The target is the AP complex subunit sigma from Saccharomycetales.

Target sequence: MAIQFLLALNRQGKTRVSKWYVNASDEEKWKTESQVHKLICSRDHKNQSNFVQFQSRKLVYKRYAGLFFCFCIDVQDNELSYLESIRLLVEVLDSYFNNVCELDLVFNFYKVSEVIDEMFLSGEIEETSKDVILQRVQETAKLD

Starting minibinder: SPKLSPEELKENIAYIFNQVVDIYLMFKKENSPDEARAFRRLLRRRFREFLRQHLPEGSEEARFYMDMFNRFLERLA

Backbone model:
Amino acid sequence: MAIQFLLALNRQGKTRVSKWYVNASDEEKWKTESQVHKLICSRDHKNQSNFVQFQSRKLVYKRYAGLFFCFCIDVQDNELSYLESIRLLVEVLDSYFNNVCELDLVFNFYKVSEVIDEMFLSGEIEETSKDVILQRVQETAKLD
Amino acid sequence: SPKLSPEELKENIAYIFNQVVDIYLMFKKENSPDEARAFRRLLRRRFREFLRQHLPEGSEEARFYMDMFNRFLERLA
């Protein structure tokens, strides 16, 4: 069970985070990100689930303020587990940045990438403890 | 590691510049000139903080990148 990619998009479809665990050209990534944005931003979040079919896979997404966090998973993967992983990611970022905002993703995306790498290894869920993730990311910052 | 190799640092800076273009222009369109000016000050502070994480404080390279960012924002103003 592995995510294909993870995205954070704003309301206008601009990518703030893009993490891919499968090979794709820059053109393919740009096209896919645009397609994902169009698909999830047109949905009525009150009347439609946080899960939608995308090509031969599934998207799990959740809006947090002005950002959509989106995972692309296999059809047999547990959607609820990945929705919880989105919540965990945002919760870790909130703790690390003291109420995370879009500018934190822009100016500190390398740290955001580090958090993601602690949570996922080759797209597989690796760590689910907020405190462990934060400790590992904060320990790396101390060594600098 | 400090953190980013010189090549990775350049990539991160290019990423930041590209992202700032749309963030600032959208903000400017929806806000007053005084608010846009305050937002440019915030963006400068955030970039300075980013540079401090990866380059020695007061280094020639840090001043070079900070100067580039300042001129970049003035072009967008």

Every structure and change in binding described here is a computer prediction, with no laboratory observation behind it.

## Mutant 1: N12E

Asn12, in the binder's first helix, rests against the target's Phe109. What happens when it becomes a negatively charged glutamate?

Result: The mutant comes out behind the starting design in the prediction. Glu12 keeps the contact and also reaches the target's Tyr110, but holding a charge beside these aromatic rings may cost more than the added packing returns.

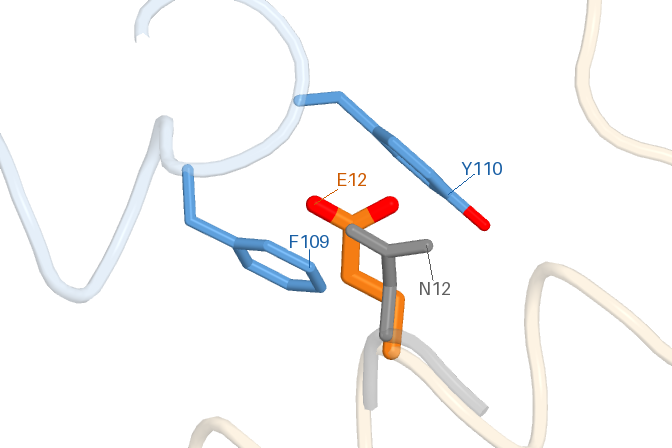
N12E beside the target's Phe109 and Tyr110, with the old side chain gray, the new one orange and target residues blue. Throughout, dashed lines are the polar contacts of just the one model drawn; the text goes by what most predictions agree on, which may be fewer bonds.

## Mutant 2: I16D+I23Y

In the same helix, Ile16 packs against the target's Phe107, and Ile23 against its Arg16, Leu103 and Val106. How do an aspartate and a tyrosine fare in their places?

Result: The pair underperforms badly in silico, and no reliable bound arrangement emerges. Aspartate would bring charge onto a greasy surface and tyrosine could crowd it, so either swap or both may be responsible.

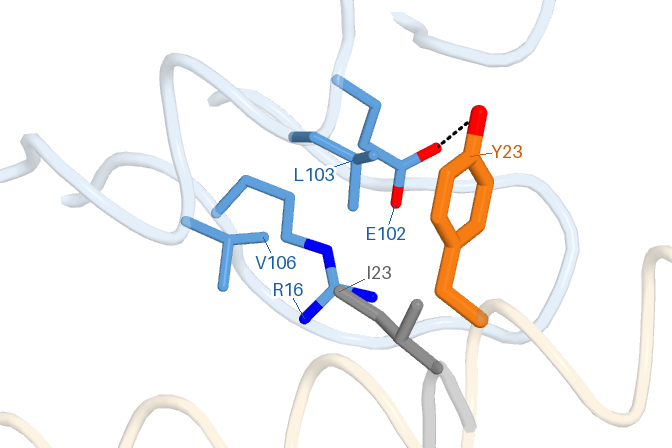
I23Y with the target's Arg16, Glu102, Leu103 and Val106.

## Mutant 3: K3R+Q19F

The binder's Lys3, in its opening loop, grazes the target's Asp144. Gln19, in the first helix, hydrogen-bonds to the target's Arg16 and Thr15 backbone, and lies against Arg16 and Val106. What do arginine and phenylalanine do here?

Result: This mutant falls far behind in the prediction, with no dependable placement on the target. Q19F is the likelier cause, since a bulky phenyl ring cannot supply the amide's hydrogen bonds, though the swaps are not tested separately.

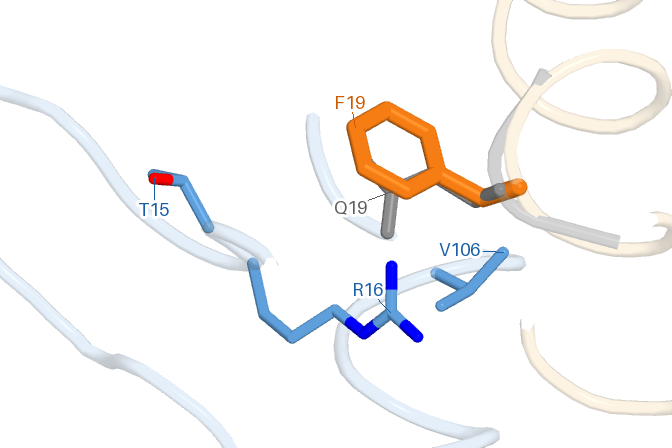
Q19F with the target's Thr15, Arg16 and Val106.

## Mutant 4: Q19N+M26E

Asparagine shortens the binder's hydrogen-bonding Gln19 by one carbon, while glutamate replaces Met26, a first-helix residue resting on the target's Gln12. How does the combination compare?

Result: It outperforms the starting design in silico and becomes the current lead. Asn19 keeps its contacts with the target's Arg16 and Val106 but loses the Thr15 bond, and Glu26 only brushes Gln12.

Elsewhere, the binder's Asn12 gains hydrogen bonds to the target's backbone at Phe107 and Tyr110, Glu8 meets that tyrosine, and Leu42 slips off the target's Leu103. The helix may be settling differently, but neither swap can take sole credit.

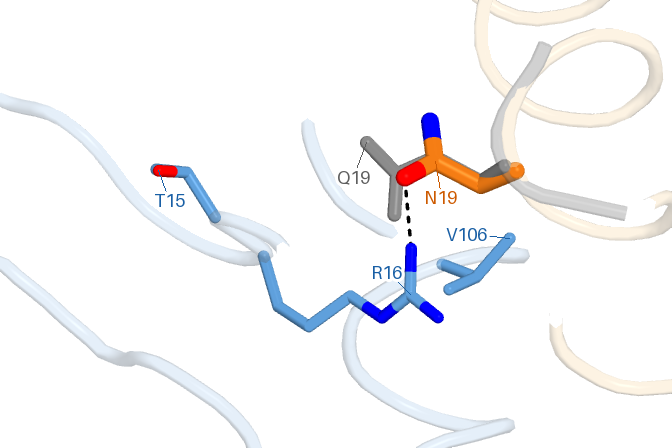
Q19N with the target's Thr15, Arg16 and Val106.

## Mutant 5: S1Y+D22H

The binder's terminal Ser1 hardly reaches the target's Asp144, while Asp22, in the first helix, lies against the target's Lys14 and forms a salt bridge with its Arg16. What follows from tyrosine and histidine at these positions?

Result: The prediction puts this mutant well behind the current lead. Tyr1 remains marginal, and His22 keeps the Lys14 contact without the salt bridge. The binder's Pro2 also leaves the target's Ala141, and Asn12 loses its bond to the target's Tyr110. Removing an acid from a positive patch probably matters most, although S1Y may contribute.

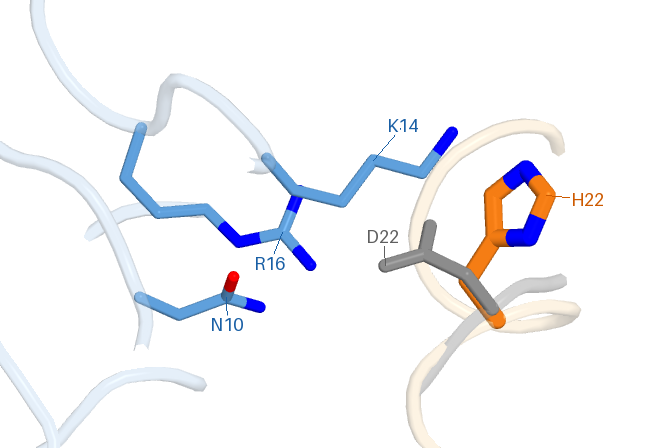
D22H with the target's Asn10, Lys14 and Arg16.

## Mutant 6: P2R

Pro2, in the binder's opening loop, touches the target's Ala141 and Asp144. What does a long, positive arginine change?

Result: P2R comes out ahead in the prediction and is carried forward as the current lead. Arg2 stays against Asp144 and forms a salt bridge with the target's Glu114, suggesting that positive charge suits this acidic area. The binder's Asn12 and Arg46 also gain packing against the target's Tyr110 and Leu103, respectively.

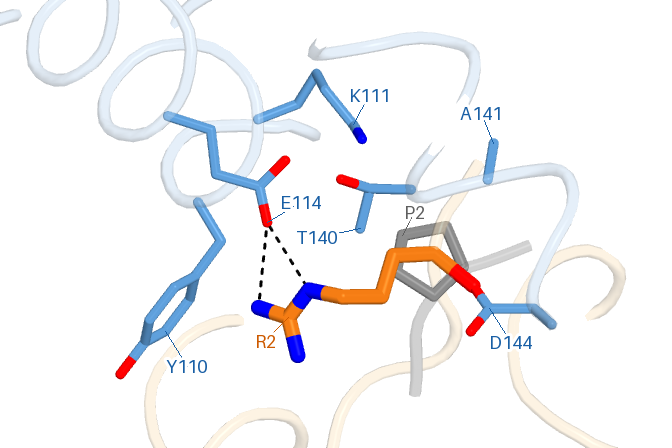
P2R among target residues including Glu114, Ala141 and Asp144.

## Mutant 7: D22E

The binder's Asp22 touches the target's Lys14 and pairs with its Arg16. Does it matter if the acid is one carbon longer?

Result: Glutamate underperforms the current lead in silico. Glu22 keeps both the packing and the salt bridge, so the contacts do not explain the drop.

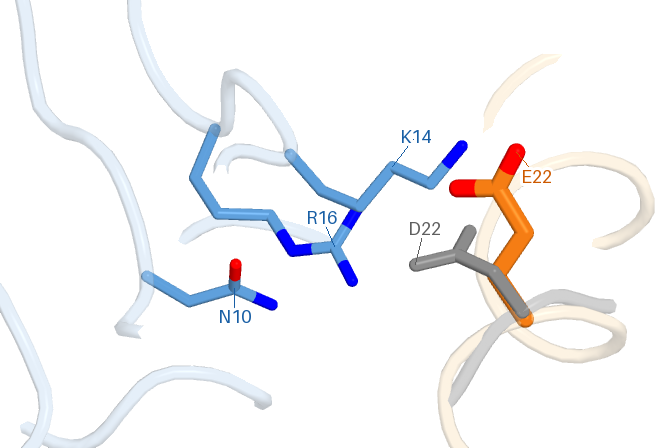
D22E with the target's Asn10, Lys14 and Arg16.

## Mutant 8: N19Q

In the current lead, Asn19 hydrogen-bonds to the target's Arg16 and touches its Val106. What happens when the original glutamine returns?

Result: The reversal lands far behind in the prediction. Gln19 regains the bond to the target's Thr15 backbone, while the binder's Ser1 bonds to the target's Asp144 and Leu42 returns to the target's Leu103. However, the binder's Arg2, Glu8 and Asn12 lose their respective links to the target's Glu114, Tyr110 and Phe107. In this setting, the longer amide may shift the helix at the expense of distant contacts.

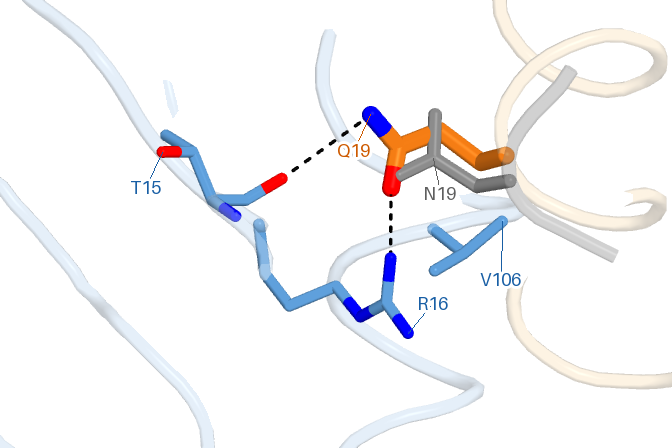
N19Q with the target's Thr15, Arg16 and Val106.

## Mutant 9: N19Q+D22E

The binder's Asn19 and Asp22 sit a helical turn apart, and both engage the target's Arg16. What if they lengthen together?

Result: In silico, the double mutant underperforms the current lead by a wide margin. Both residues keep their partners, Leu42 again meets the target's Leu103, and Asn12 stops packing on the target's Tyr110. These small shifts hardly explain so large a loss, but each swap also trails on its own.

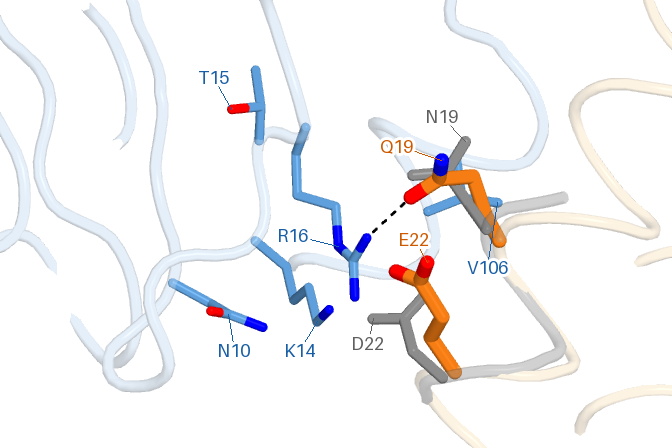
N19Q+D22E with target residues including Lys14, Arg16 and Val106.

## Mutant 10: E26Q

The binder's Glu26 only skims the target's Gln12. What is the effect of a neutral amide of similar size?

Result: The prediction is about level, and the current lead stays. Gln26 is just as peripheral, which suggests that charge matters little here.

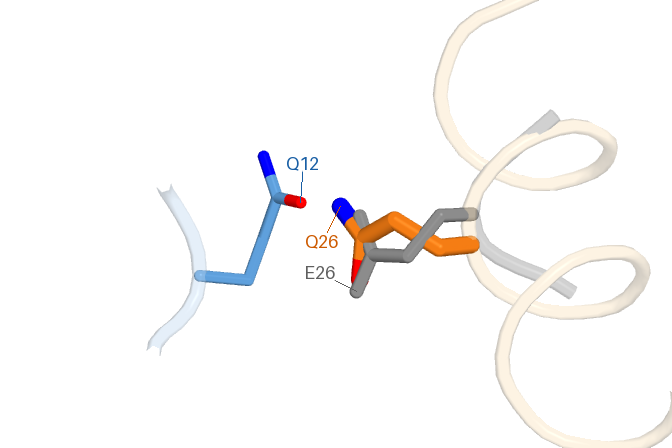
E26Q beside the target's Gln12.

## Mutant 11: D22E+E60P

Lengthening Asp22, the binder's salt-bridge partner for the target's Arg16, is now paired with a proline at Glu60, a third-helix residue with no lasting target contact. How does this pair do?

Result: It comes out behind the current lead in the prediction. Glu22 keeps the aspartate's contacts, and Pro60 stays clear of the target. The outcome resembles D22E alone, so the proline shows no clear effect.

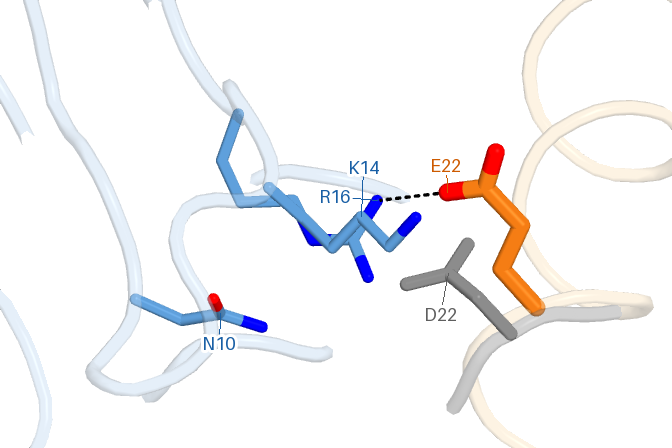
D22E with the target's Asn10, Lys14 and Arg16.

## Mutant 12: Y15R+F64A

Tyr15, in the binder's first helix, hydrogen-bonds to the backbone of the target's Arg16 and packs against its Val106 and Phe109. Phe64, in the third helix, has no regular target partner. What comes of replacing them with arginine and alanine?

Result: The mutant roughly ties with the current lead in silico and is not kept. Arg15 retains only the Phe109 contact, and Ala64 makes none. Arginine's long chain and flat, charged tip may lie against the aromatic ring well enough to compensate, though F64A could mask an effect.

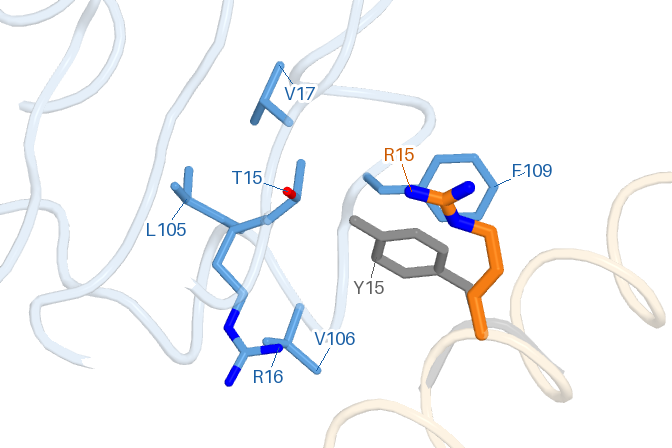
Y15R among target residues including Arg16, Val106 and Phe109.

## Mutant 13: I16F

The binder's Ile16 sits against the target's Phe107. How does a larger, aromatic side chain compare?

Result: I16F comes out far behind in the prediction and yields no trustworthy docked structure. Together with the mutant containing I16D, this suggests that the site needs a compact hydrophobic side chain, with shape mattering as much as greasiness.

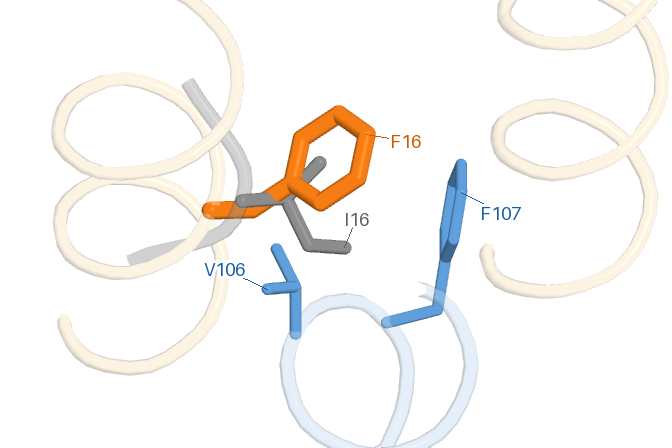
I16F with the target's Val106 and Phe107.

## Mutant 14: Y15L

The binder's Tyr15 spans the target's Val106 and Phe109 and bonds to its Arg16 backbone. What about a purely hydrophobic leucine?

Result: Leucine underperforms the current lead in silico. It holds only Phe109, although the binder's Asp22 gains a salt bridge to the target's Lys14 and Leu42 meets the target's Leu103. Arginine loses the same contacts in mutant 12 without falling behind, so this position may prefer a long side chain with a polar tip.

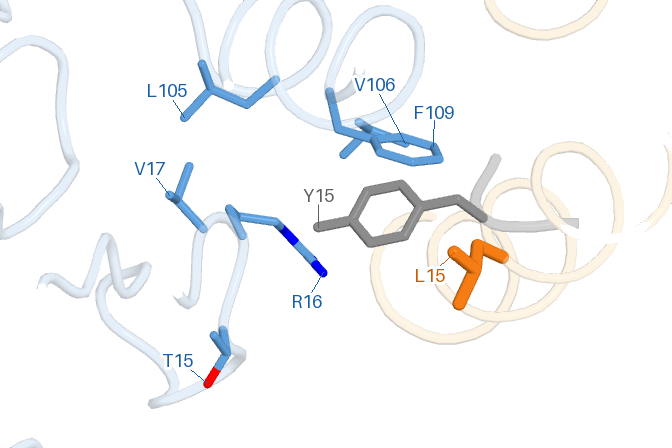
Y15L among target residues including Arg16, Val106 and Phe109.

## Mutant 15: Y15R+N19Q+L42E

The binder's Tyr15 and Asn19 both bond to the target's Arg16 and touch its Val106, while Leu42, in the second helix, just grazes the target's Leu103. What do arginine, glutamine and glutamate do together?

Result: The triple mutant outperforms the current lead in silico and replaces it. Arg15 now bonds to the Arg16 backbone and packs on the target's Phe109. Gln19 keeps Val106 and trades its Arg16 bond for the target's Thr15 backbone, while Glu42 stays marginal.

The binder's Glu8 and Asn12 lose packing on the target's Tyr110, and Asn12 loses its bond to the target's Phe107, so the contacts alone do not explain the gain. Since N19Q alone trails badly, its effect seems to depend on the accompanying swaps.

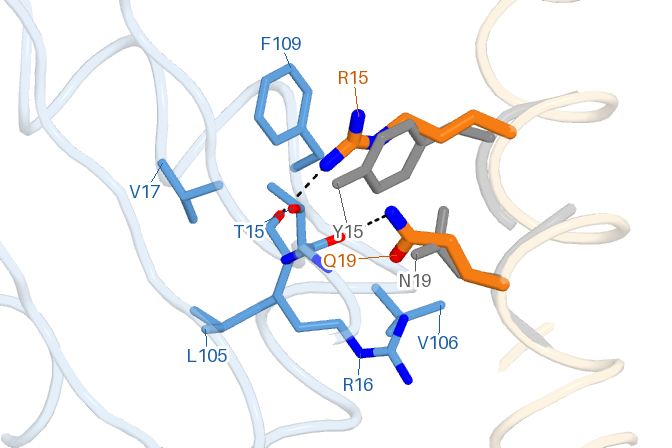
Y15R+N19Q among target residues including Thr15, Arg16, Val106 and Phe109.

## Mutant 16: N18K+D22E

The binder's Asn18 has no stable target contact, and Asp22, a turn further along, engages the target's Lys14 and Arg16. How do lysine and glutamate fare on the current lead?

Result: This pair comes out ahead in the prediction and is kept. Lys18 stays off the target, Glu22 preserves the aspartate's contacts, and Gln19 gains packing against the target's Arg16. Lys18 might steady Glu22 through charge pairing along the helix, but the swaps inherited from mutant 15 could also explain why glutamate now fits.

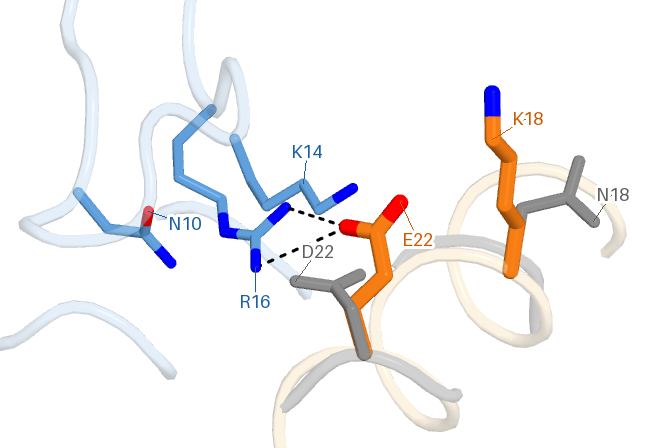
N18K+D22E with the target's Asn10, Lys14 and Arg16.

## The final design

Mutant 16 is the best design overall, far ahead of the start in the prediction. It carries P2R+Y15R+N18K+D22E+M26E+L42E, with position 19 back at glutamine.

Final sequence: SRKLSPEELKENIARIFKQVVEIYLEFKKENSPDEARAFRRELRRRFREFLRQHLPEGSEEARFYMDMFNRFLERLA

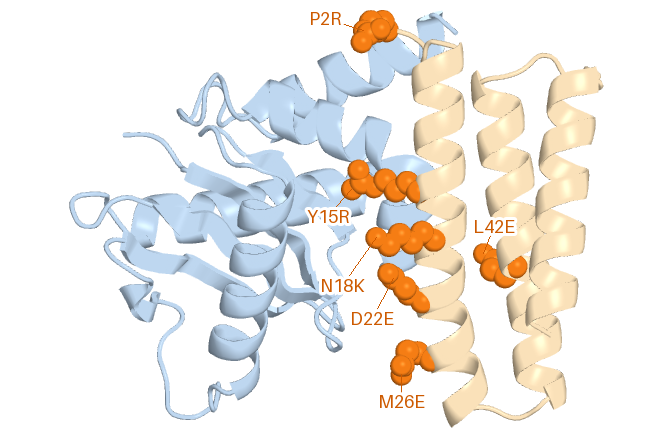
The final complex, with the target pale blue, the binder pale orange and side chains that differ from the start as orange spheres.

## What does this target want from a binder?

The predictions favor a hydrophobic core over the target's Leu103, Val106 and Phe107, supplied by the binder's Ile16, Val20, Ile23, Phe39, Leu43, Phe47 and Phe69. At its rim, the binder's Arg46 pairs with the target's Asp104, and Phe50, Gln53 and His54 engage the target's Tyr110. Of these binder positions, only 16 and 23 are varied, and mutants with charge or extra bulk there fare poorly.

Facing the target's Thr15 and Arg16, the predictions favor an amide at binder position 19 and an acid at 22, with the preferred lengths depending on the rest of the design. Beside the target's Phe109, they favor asparagine over glutamate at binder position 12, and tyrosine or arginine over leucine at 15. Arginine at binder position 2 helps when introduced, though its salt bridge is not among the final contacts.

The main things to avoid are crowding the core, giving up the acid opposite the target's Arg16, and assuming that a swap behaves alike in every setting.